# Designing a Minibinder for an Alpha/Beta Hydrolase

The target is an alpha/beta fold hydrolase from Cytophagales, a member of a large enzyme family that shares a core of strands flanked by helices. The sequence used may be one domain of it.

Target sequence: MKKFILLFLLPLNLMAIDPDPKYILTPDSIGWEYEQLVLNTPDGNDLNTWIYAPNAENEKDEVLILAYPDAGNMSYFVYHASVLANLGYTVITFDYRGFGKSSDFEIKSDHLFQTEFSIDLKTVVQFAANRFENKNIGIWAWSMGTMVTTYSWPSIKDTVDFLIFDAFVMNPENSY

The binder is a 64-residue minibinder, with two helices and a short sheet.

Starting binder sequence: VEEIVRDVVDLIKKAPRKKSPGAKYVILIVRDEDGNILKYKILTEDDPGVDFDDLEAVIAEFNR

The structures here are modelled, and the effect of each mutation is inferred from how a structure prediction model rates the interface; nothing is measured.

The site on the target has three parts. One is an exposed strand, Phe162 to Asp166, which the binder's first strand (Tyr25 to Arg31) pairs with, backbone to backbone. Beside it is a greasy patch formed by the target's Tyr79, His80, Val83, Leu84, Leu87 and Trp140, covered by binder helix 1 through Val1, Ile4, Val5, Val8 and Val9. On the other side, the target's Trp153, Leu163 and Phe165 receive Leu55 from binder helix 2. Charges sit around the rim: the target's Lys157 faces the binder's Asp53, its Asp166 faces Arg31, and its Glu62 faces Arg17.

Each design below is compared with the baseline, the best design so far.

## 1. Val5, Tyr25, Asp32 and Arg64

What happens when the binder takes four mutations at once: Val5 to Ala, Tyr25 to Lys, Asp32 to Trp and Arg64 to His?

This design is much less likely to bind than the baseline, by the model. Val5 packs against the target's His80, Val83, Leu84 and Trp140, while the smaller Ala5 reaches only Val83 and Leu84. Tyr25 pairs through its backbone with Asp161 and Leu163 and lies on Phe162. Lys25 loses all of that, and its side chain instead bonds to the backbone of Lys157 and Val160, contacts that Lys24 used to make. Trp32 gains Asp166, residue 64 touches nothing either way, and the whole binder shifts. The lost strand pairing probably hurts, though the four mutations cannot be separated. The baseline stays as it was.

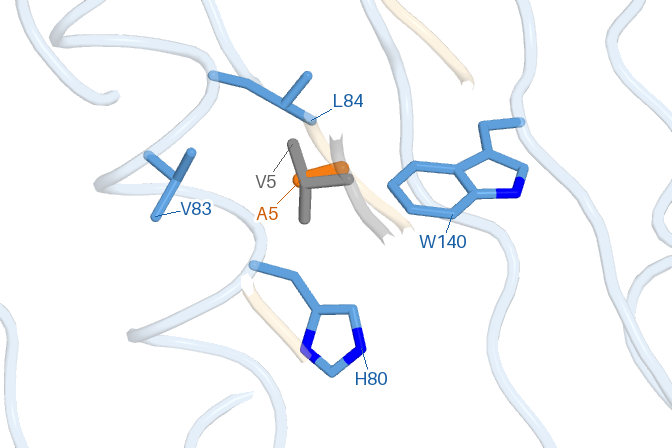
Close-up of Val5 to Ala, old side chain gray and new one orange, with the target's His80, Val83, Leu84 and Trp140 in blue. Only one of the repeated predictions is pictured each time, with dashes for its possible hydrogen bonds; the text counts only contacts that most of the models share.

## 2. Arg6 and Asp32

Can Arg6 to Trp on helix 1, together with Asp32 to Asn at the end of strand 1, add useful contact?

By the model, this design is about as likely to bind as the baseline, which is kept. Arg6 only grazes the target's Leu87, and Trp6 packs on it properly. Asn32 makes faint contact with Phe168 and Val169, where Asp32 had none. Both residues probably sit too near the edge for the added contact to matter much.

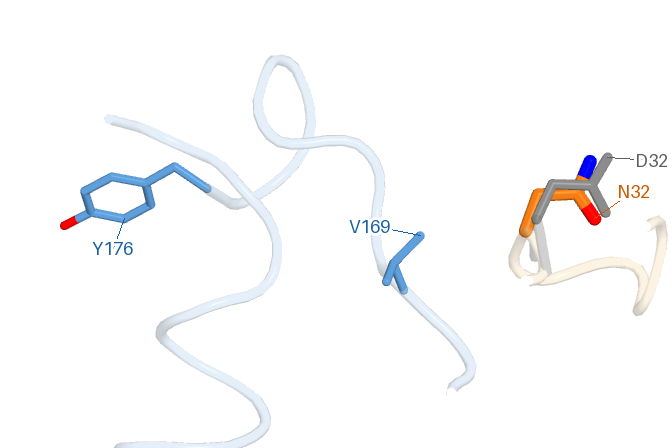
Close-up of Asp32 to Asn, with the target's Val169 and Tyr176.

## 3. Val5 and Ile12

The target's Glu62 lies near helix 1. Does a positive charge there pay off, if Ile12 becomes Lys while Val5 becomes Gly?

The model rates this design less likely to bind, so the baseline does not change. Lys12 does form a salt bridge with Glu62 and rests on Tyr89 and Phe162, but it gives up Ile12's contact with Ile164. Gly5 has no side chain and keeps only a trace of contact with Trp140. The binder also shifts: Ile4 leaves Trp140, Val9 leaves Tyr89, and Arg17 loses its own salt bridge with Glu62. A likely reading is that one new charge pair does not make up for so much lost greasy packing.

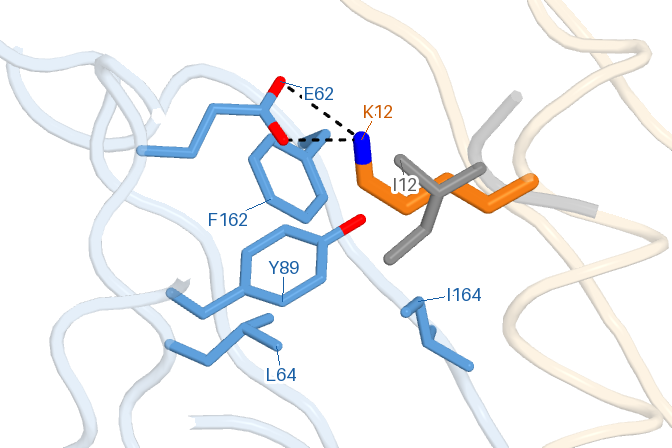
Close-up of Ile12 to Lys, with the target's Glu62, Leu64, Tyr89, Phe162 and Ile164.

## 4. Tyr25, Ile27 and Ala60

How much does the pairing strand care about its side chains, if Tyr25 becomes Ile and Ile27 becomes Met, with Ala60 to Arg on helix 2?

Very little, it seems: the design comes out about as likely to bind as the baseline, by the model, and is not carried forward. Ile25 keeps the backbone pairing with Asp161 and Leu163 but no longer packs on Phe162. Met27 keeps its pairing with Leu163 and Phe165, stays on Ile164 and adds Phe162. Arg60 lies against the target's Ile5. The intact pairing may be what holds this design level.

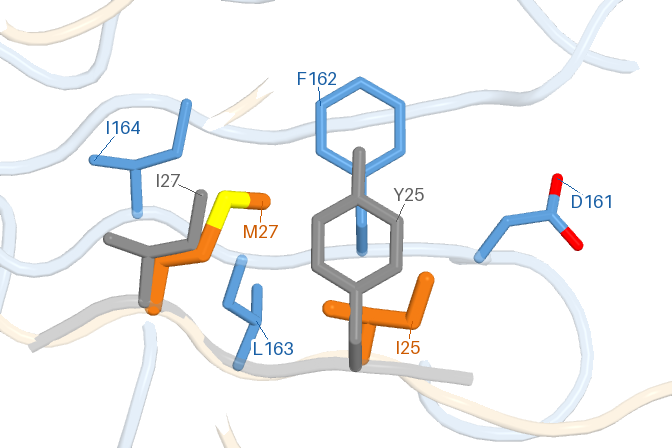
Close-up of Ile27 to Met and Tyr25 to Ile, with the target's Asp161, Phe162, Leu163 and Ile164.

## 5. Glu2, Val5, Ile12 and Ile29

Do larger aromatic side chains fill the interface better? Here Glu2 becomes Phe, Ile12 becomes Tyr and Ile29 becomes Trp, while Val5 becomes Thr.

This design is much less likely to bind, by the model, and the baseline stands. Trp29 gains Trp140 and Ile164 and keeps its backbone pairing, and Tyr12 gains a hydrogen bond to Glu62 along with more packing. Yet the binder moves, Thr5 and Phe2 touch nothing, Val1 leaves Tyr79 and His80, and Val8 leaves Ile164. The new bulk perhaps pushes helix 1 off its patch, but no single mutation can be blamed.

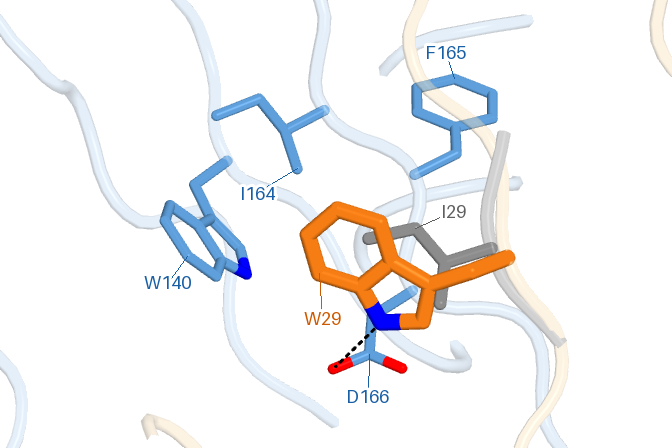
Close-up of Ile29 to Trp, with the target's Trp140, Ile164, Phe165 and Asp166.

## 6. Val1, Val5, Tyr25 and Arg31

If Val5 sits in a greasy patch, would Trp do more there? The same design changes Val1 to Gln, Tyr25 to Trp and Arg31 to Asn.

By the model it is much less likely to bind, and none of the four is kept. Trp5 does reach His80, Leu84, Trp140 and Trp142, but Val83 is lost, and so are Ile4's contact with Trp140, Val8's with Ile164 and Val9's with Tyr89. Gln1 lets go of Tyr79 and His80. Trp25 keeps every contact of Tyr25. Asn31 still bonds to Asp166 but, being uncharged, cannot form Arg31's salt bridge. Trp5 may simply be too big for its neighbours on helix 1, though the other changes cloud the picture.

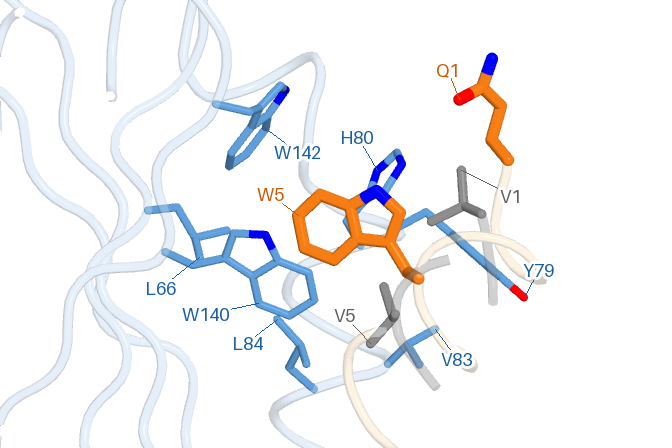
Close-up of Val5 to Trp and Val1 to Gln, with the target's Leu66, Tyr79, His80, Val83, Leu84, Trp140 and Trp142.

## 7. Ile4 and Leu28

What if two greasy residues are exchanged for other greasy ones, Ile4 to Phe and Leu28 to Met?

The model sees no real difference, and the baseline carries on. Phe4 keeps Ile4's contact with the target's Trp140 and adds His80 and Phe168. Met28 packs on Phe8 and Phe165 just as Leu28 does. The character of both positions is preserved, which probably explains the level result.

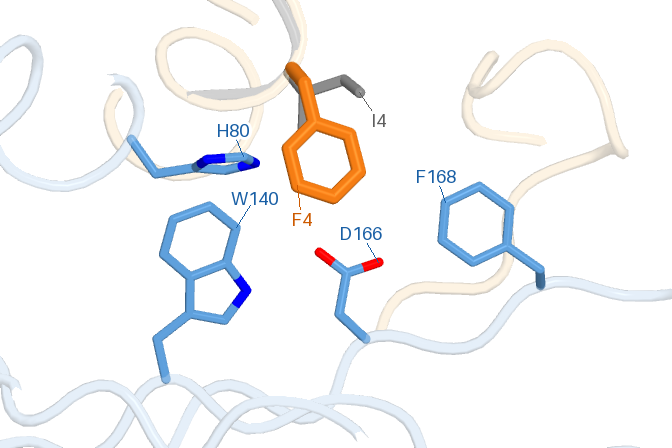
Close-up of Ile4 to Phe, with the target's His80, Trp140, Asp166 and Phe168.

## 8. Ala23 and Leu43

Can mutations away from the contact surface matter? Ala23 becomes Lys in the loop before strand 1, and Leu43 becomes Val in strand 2.

This design is more likely to bind than the baseline, by the model, so Lys23 and Val43 join the baseline. Residue 23 only grazes the target's Asp161 before and after, and residue 43 touches nothing in either form. The contacts therefore do not explain the gain.

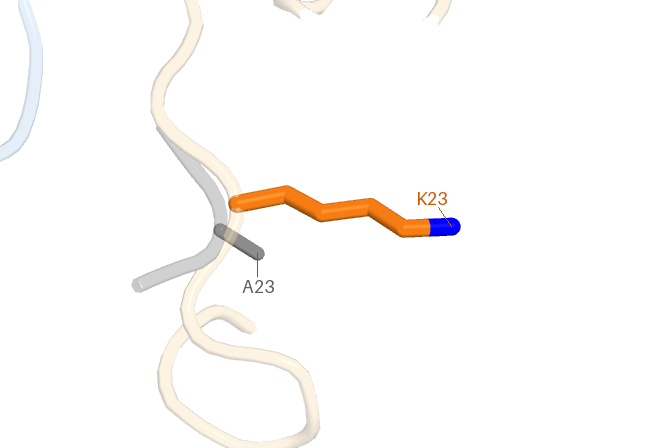
Close-up of Ala23 to Lys, with no target residue close enough to be drawn.

## 9. Val30 and Glu56

Does the edge of the interface tolerate a polar residue at Val30, now Thr, and a proline at Glu56 in helix 2?

It does: the design is about as likely to bind, by the model, though the baseline is retained. Val30 has only light contact with the target's Phe4 and Leu7, and Thr30 swaps it for equally light contact with Ala167 and Val169. Pro56 packs on Thr150, which Glu56 merely grazes. With so little at stake at residue 30, a small change in polarity may go unnoticed.

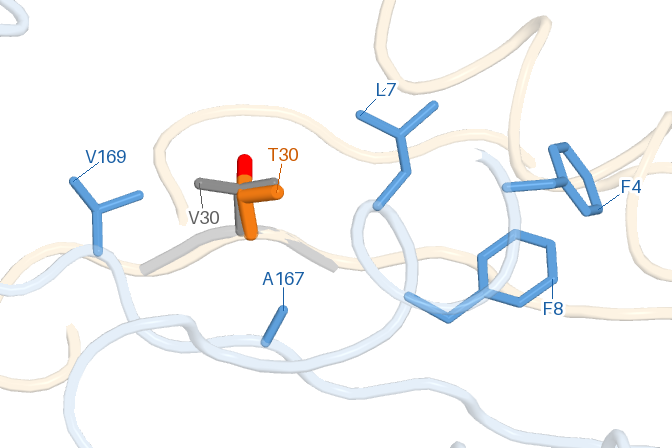
Close-up of Val30 to Thr, with the target's Phe4, Leu7, Phe8, Ala167 and Val169.

## 10. Lys14, Lys18 and Glu56

Is Arg better than Lys on the outer face of helix 1? Lys14 and Lys18 both become Arg, again with Glu56 to Pro.

By the model the chance of binding is about the same, and the baseline remains. Residue 14 touches nothing in either form, Arg18 only brushes the target's Asn136, and Pro56 again packs on Thr150. Lys and Arg carry the same charge, so a quiet result is unsurprising.

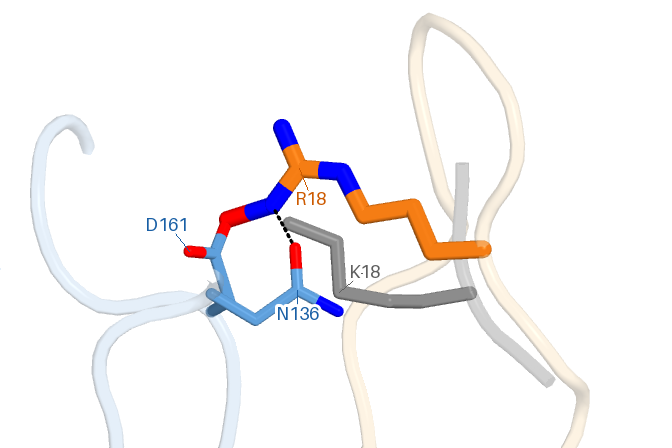
Close-up of Lys18 to Arg, with the target's Asn136 and Asp161.

## 11. Lys13, Pro16 and Thr44

What follows from reversing a charge on helix 1, Lys13 to Glu, while Pro16 also becomes Glu and Thr44 becomes Ala?

The model now finds binding more likely, and all three mutations enter the baseline. Glu13 comes near the target's Lys60, an opposite charge. Glu16, however, sits close to Glu62, a like charge, and Arg17 loses its salt bridge with that same residue. Residue 44 has no contact before or after, while the binder's Leu38 gains Val169. Swapping a positive charge for a negative one near Lys60 may help, but the contacts are mixed and the credit cannot be divided.

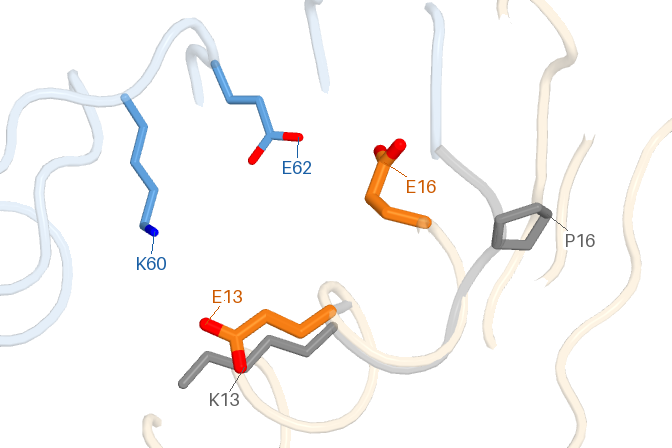
Close-up of Pro16 to Glu and Lys13 to Glu, with the target's Lys60 and Glu62.

## 12. Val1, Glu2, Glu13 and Glu16

Are the new acids on helix 1 essential? Glu13 becomes Gln and Glu16 becomes Tyr, while Val1 becomes Asn and Glu2 becomes Lys.

This design is about as likely to bind as the baseline, by the model, and the baseline keeps its acids. Asn1 loses Val1's packing on the target's Tyr79 and His80, and Lys2 loses a faint touch on Val83. Gln13 still grazes Lys60, and Tyr16 grazes Glu62 without the like charge. Ile4 gains Phe168, while Leu38 leaves Val169 and Phe52 leaves Trp153. Gains and losses may cancel out here.

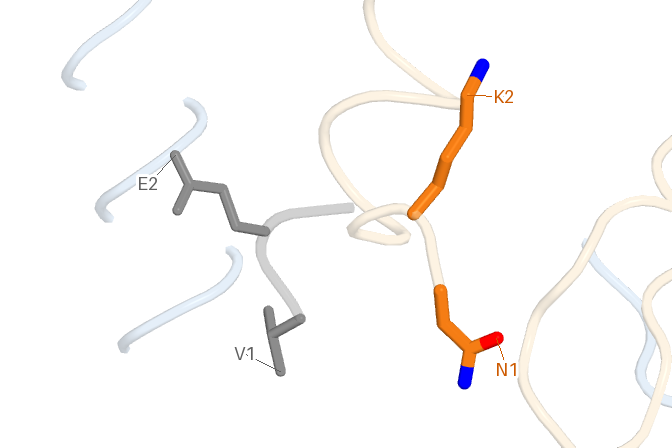
Close-up of Val1 to Asn and Glu2 to Lys, the old binder laid onto the new pose, with no target residue close enough to be drawn.

## 13. Lys14, Ser20, Val30 and Phe52

Thr30 returns, now with Lys14 to Arg, Ser20 to Gly and Phe52 to Leu. Does the new company change anything?

Yes: the design is more likely to bind, by the model, and its four mutations become part of the baseline. On paper it loses contacts. Thr30 no longer touches the target's Phe4, Leu52 keeps its backbone bond to Trp153 but not the packing, and Arg31 drops its backbone bonds to Ala167 and Val169. In return, Glu2 packs on Val83 and Arg6 on Leu87. Residues 14 and 20 touch nothing. The contacts do not account for the improvement.

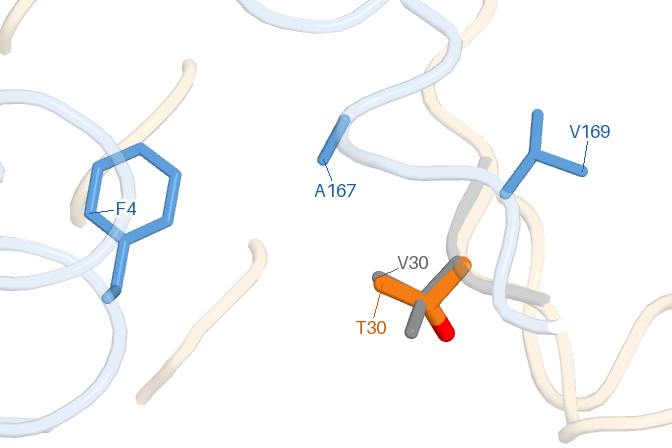
Close-up of Val30 to Thr, with the target's Phe4, Ala167 and Val169.

## 14. Val5, Val26, Asp53 and Leu55

How does the Trp153 side of the site respond when Leu55 becomes Glu, Asp53 becomes Ser and Val26 becomes Phe, with Val5 to Ala on helix 1?

The design is much less likely to bind, by the model, leaving the baseline in place. Leu55 packs on the target's Trp153, Leu163 and Phe165, whereas Glu55 barely meets Thr150. Ser53 gives up the salt bridge with Lys157, though it packs on Trp153 and Pro154. Phe26 gains Trp153, and Ala5 loses only His80. A charged side chain in place of Leu55's greasy one is a plausible cause, but not an isolated one.

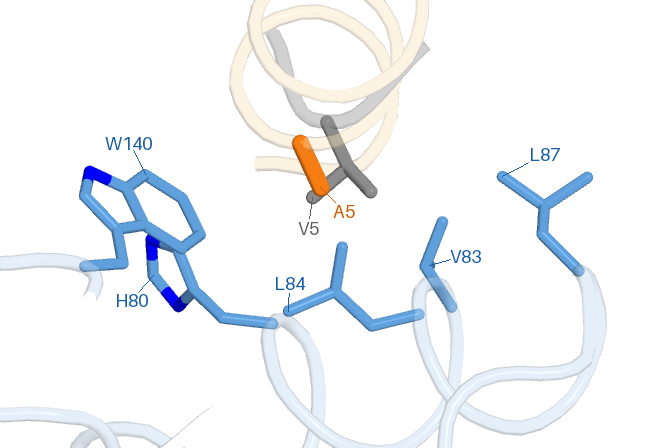
Close-up of Val5 to Ala, with the target's His80, Val83, Leu84, Leu87 and Trp140.

## 15. Tyr25, Leu52 and Asn63

Do Tyr25 to Phe, Leu52 back to Phe, and Asn63 to Ser make a difference?

Hardly any: binding is about as likely as before, by the model, and the baseline is unchanged. Phe25 keeps the pairing with Asp161 and Leu163 and the packing on Phe162. Phe52 keeps the backbone bond to Trp153, and residue 63 is free of the target in both forms. Asp53 no longer packs on Lys157. Phe25 is still aromatic, so losing the hydroxyl seems to cost little.

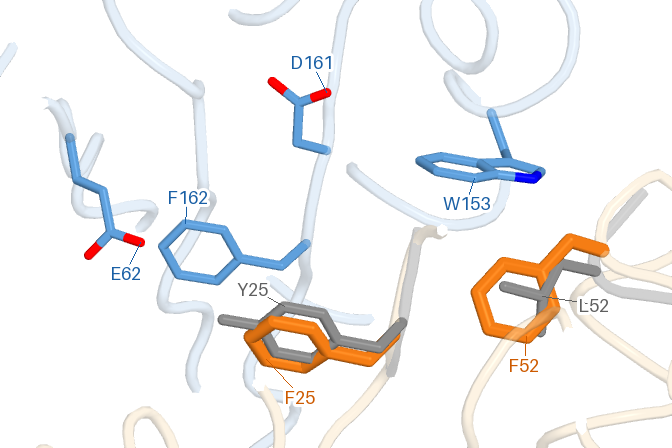
Close-up of Tyr25 to Phe and Leu52 to Phe, with the target's Glu62, Trp153, Asp161 and Phe162.

## 16. Ile4, Val8, Glu13 and Tyr25

What if side chains are trimmed at two contact points, Ile4 to Ser and Tyr25 to Gly, while Val8 becomes Ile and Glu13 becomes Trp?

By the model this design is less likely to bind, so the baseline holds. Ser4 loses the target's Trp140. Gly25 keeps the backbone pairing but has no side chain to lay on Phe162. Trp13 loses the salt bridge that Glu13 now makes with Lys60, and Ile8 matches Val8 contact for contact. The lost packing at residues 4 and 25 probably contributes, in shares that cannot be told apart.

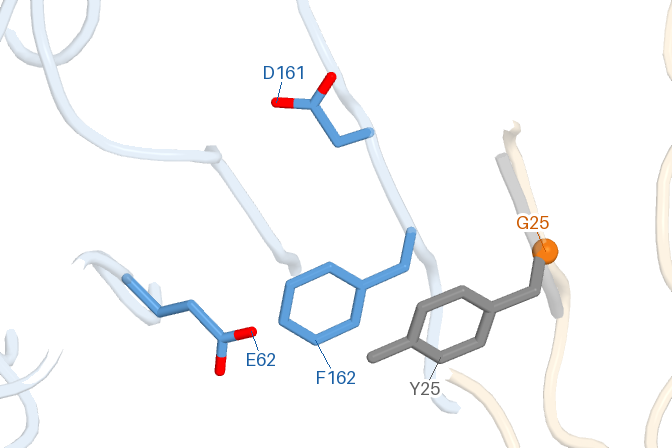
Close-up of Tyr25 to Gly, with the target's Glu62, Asp161 and Phe162.

## 17. Glu13, Arg31, Asp53 and Leu55

Can close relatives stand in at the rim, with Arg31 to Lys and Asp53 to Glu, alongside Glu13 to Phe and Leu55 to Gln?

The model makes this design less likely to bind, and the baseline is kept. Lys31 holds its salt bridge with the target's Asp166, and Glu53 holds its own with Lys157. Phe13 packs on Lys60 but cannot pair with its charge. Gln55 bonds to Thr150 and stays on Trp153 and Phe165, but loses Leu163. Elsewhere Ile4 leaves Trp140. The polar Gln55 in a greasy spot is one likely cost, with Phe13 another candidate.

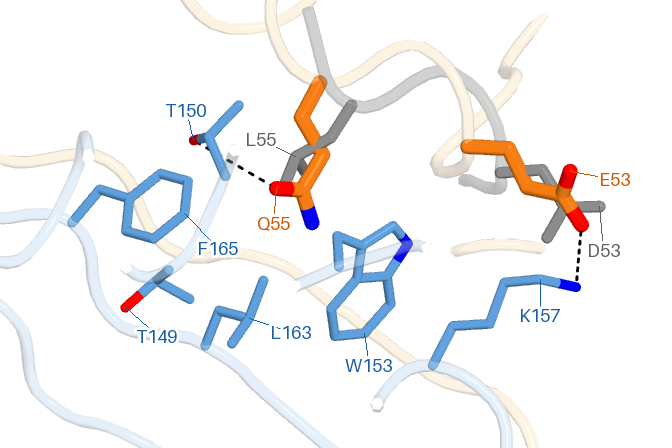
Close-up of Leu55 to Gln and Asp53 to Glu, with the target's Thr149, Thr150, Trp153, Lys157, Leu163 and Phe165.

## The best design

The best design is the baseline as it stands after design 13. It carries Lys13 to Glu, Lys14 to Arg, Pro16 to Glu, Ser20 to Gly, Ala23 to Lys, Val30 to Thr, Leu43 to Val, Thr44 to Ala and Phe52 to Leu. By the model, it is much more likely to bind than the starting design.

Final binder sequence: VEEIVRDVVDLIERAERKKGPGKKYVILITRDEDGNILKYKIVAEDDPGVDLDDLEAVIAEFNR

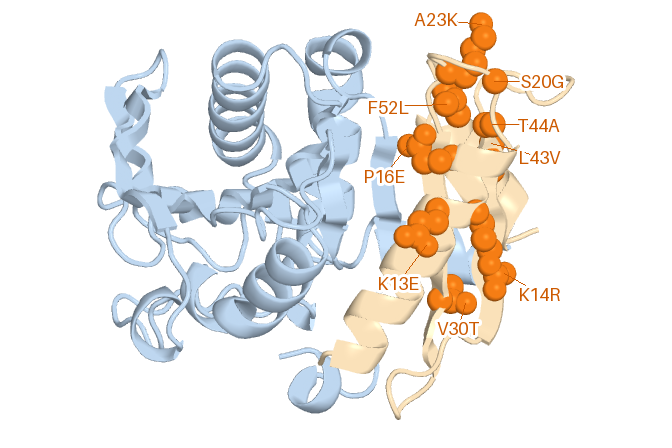
The whole final complex, target pale blue and binder pale orange, with the side chains that differ from the start as orange spheres.

## What this target wants from a binder

The predictions favor a binder strand that pairs with the target's Asp161 to Ala167. At residue 25, Ile and Phe do as well as Tyr in their designs, while the designs with Lys, Gly or Trp do worse alongside other mutations. A greasy side chain there is a sensible choice, but no guarantee.

On helix 1, the patch around His80, Val83, Leu84 and Trp140 favors a mid-sized greasy residue at position 5. Every design that replaces Val5, whether with Ala, Gly, Thr or Trp, is predicted to do worse, though never as a lone change. Position 4 accepts Ile or Phe, while Ser appears in a weaker design. Ile12 is best left alone on present evidence, since the Lys and Tyr designs both fall behind.

On helix 2, Leu55 suits Trp153, Leu163 and Phe165; the designs with Glu or Gln there do worse. At the rim, the predictions favor keeping an acid at 53 facing Lys157 and a base at 31 facing Asp166, though designs that preserve those charges can still fall short for other reasons. Glu13 opposite Lys60 is a reasonable choice, with Gln appearing in a design that does equally well.

What to avoid is polar or undersized side chains in the greasy patches, and bulky ones that may disturb the helix. Extra contacts alone are a poor guide: several designs gain them and do no better, while some of the mutations in the best design touch nothing on the target.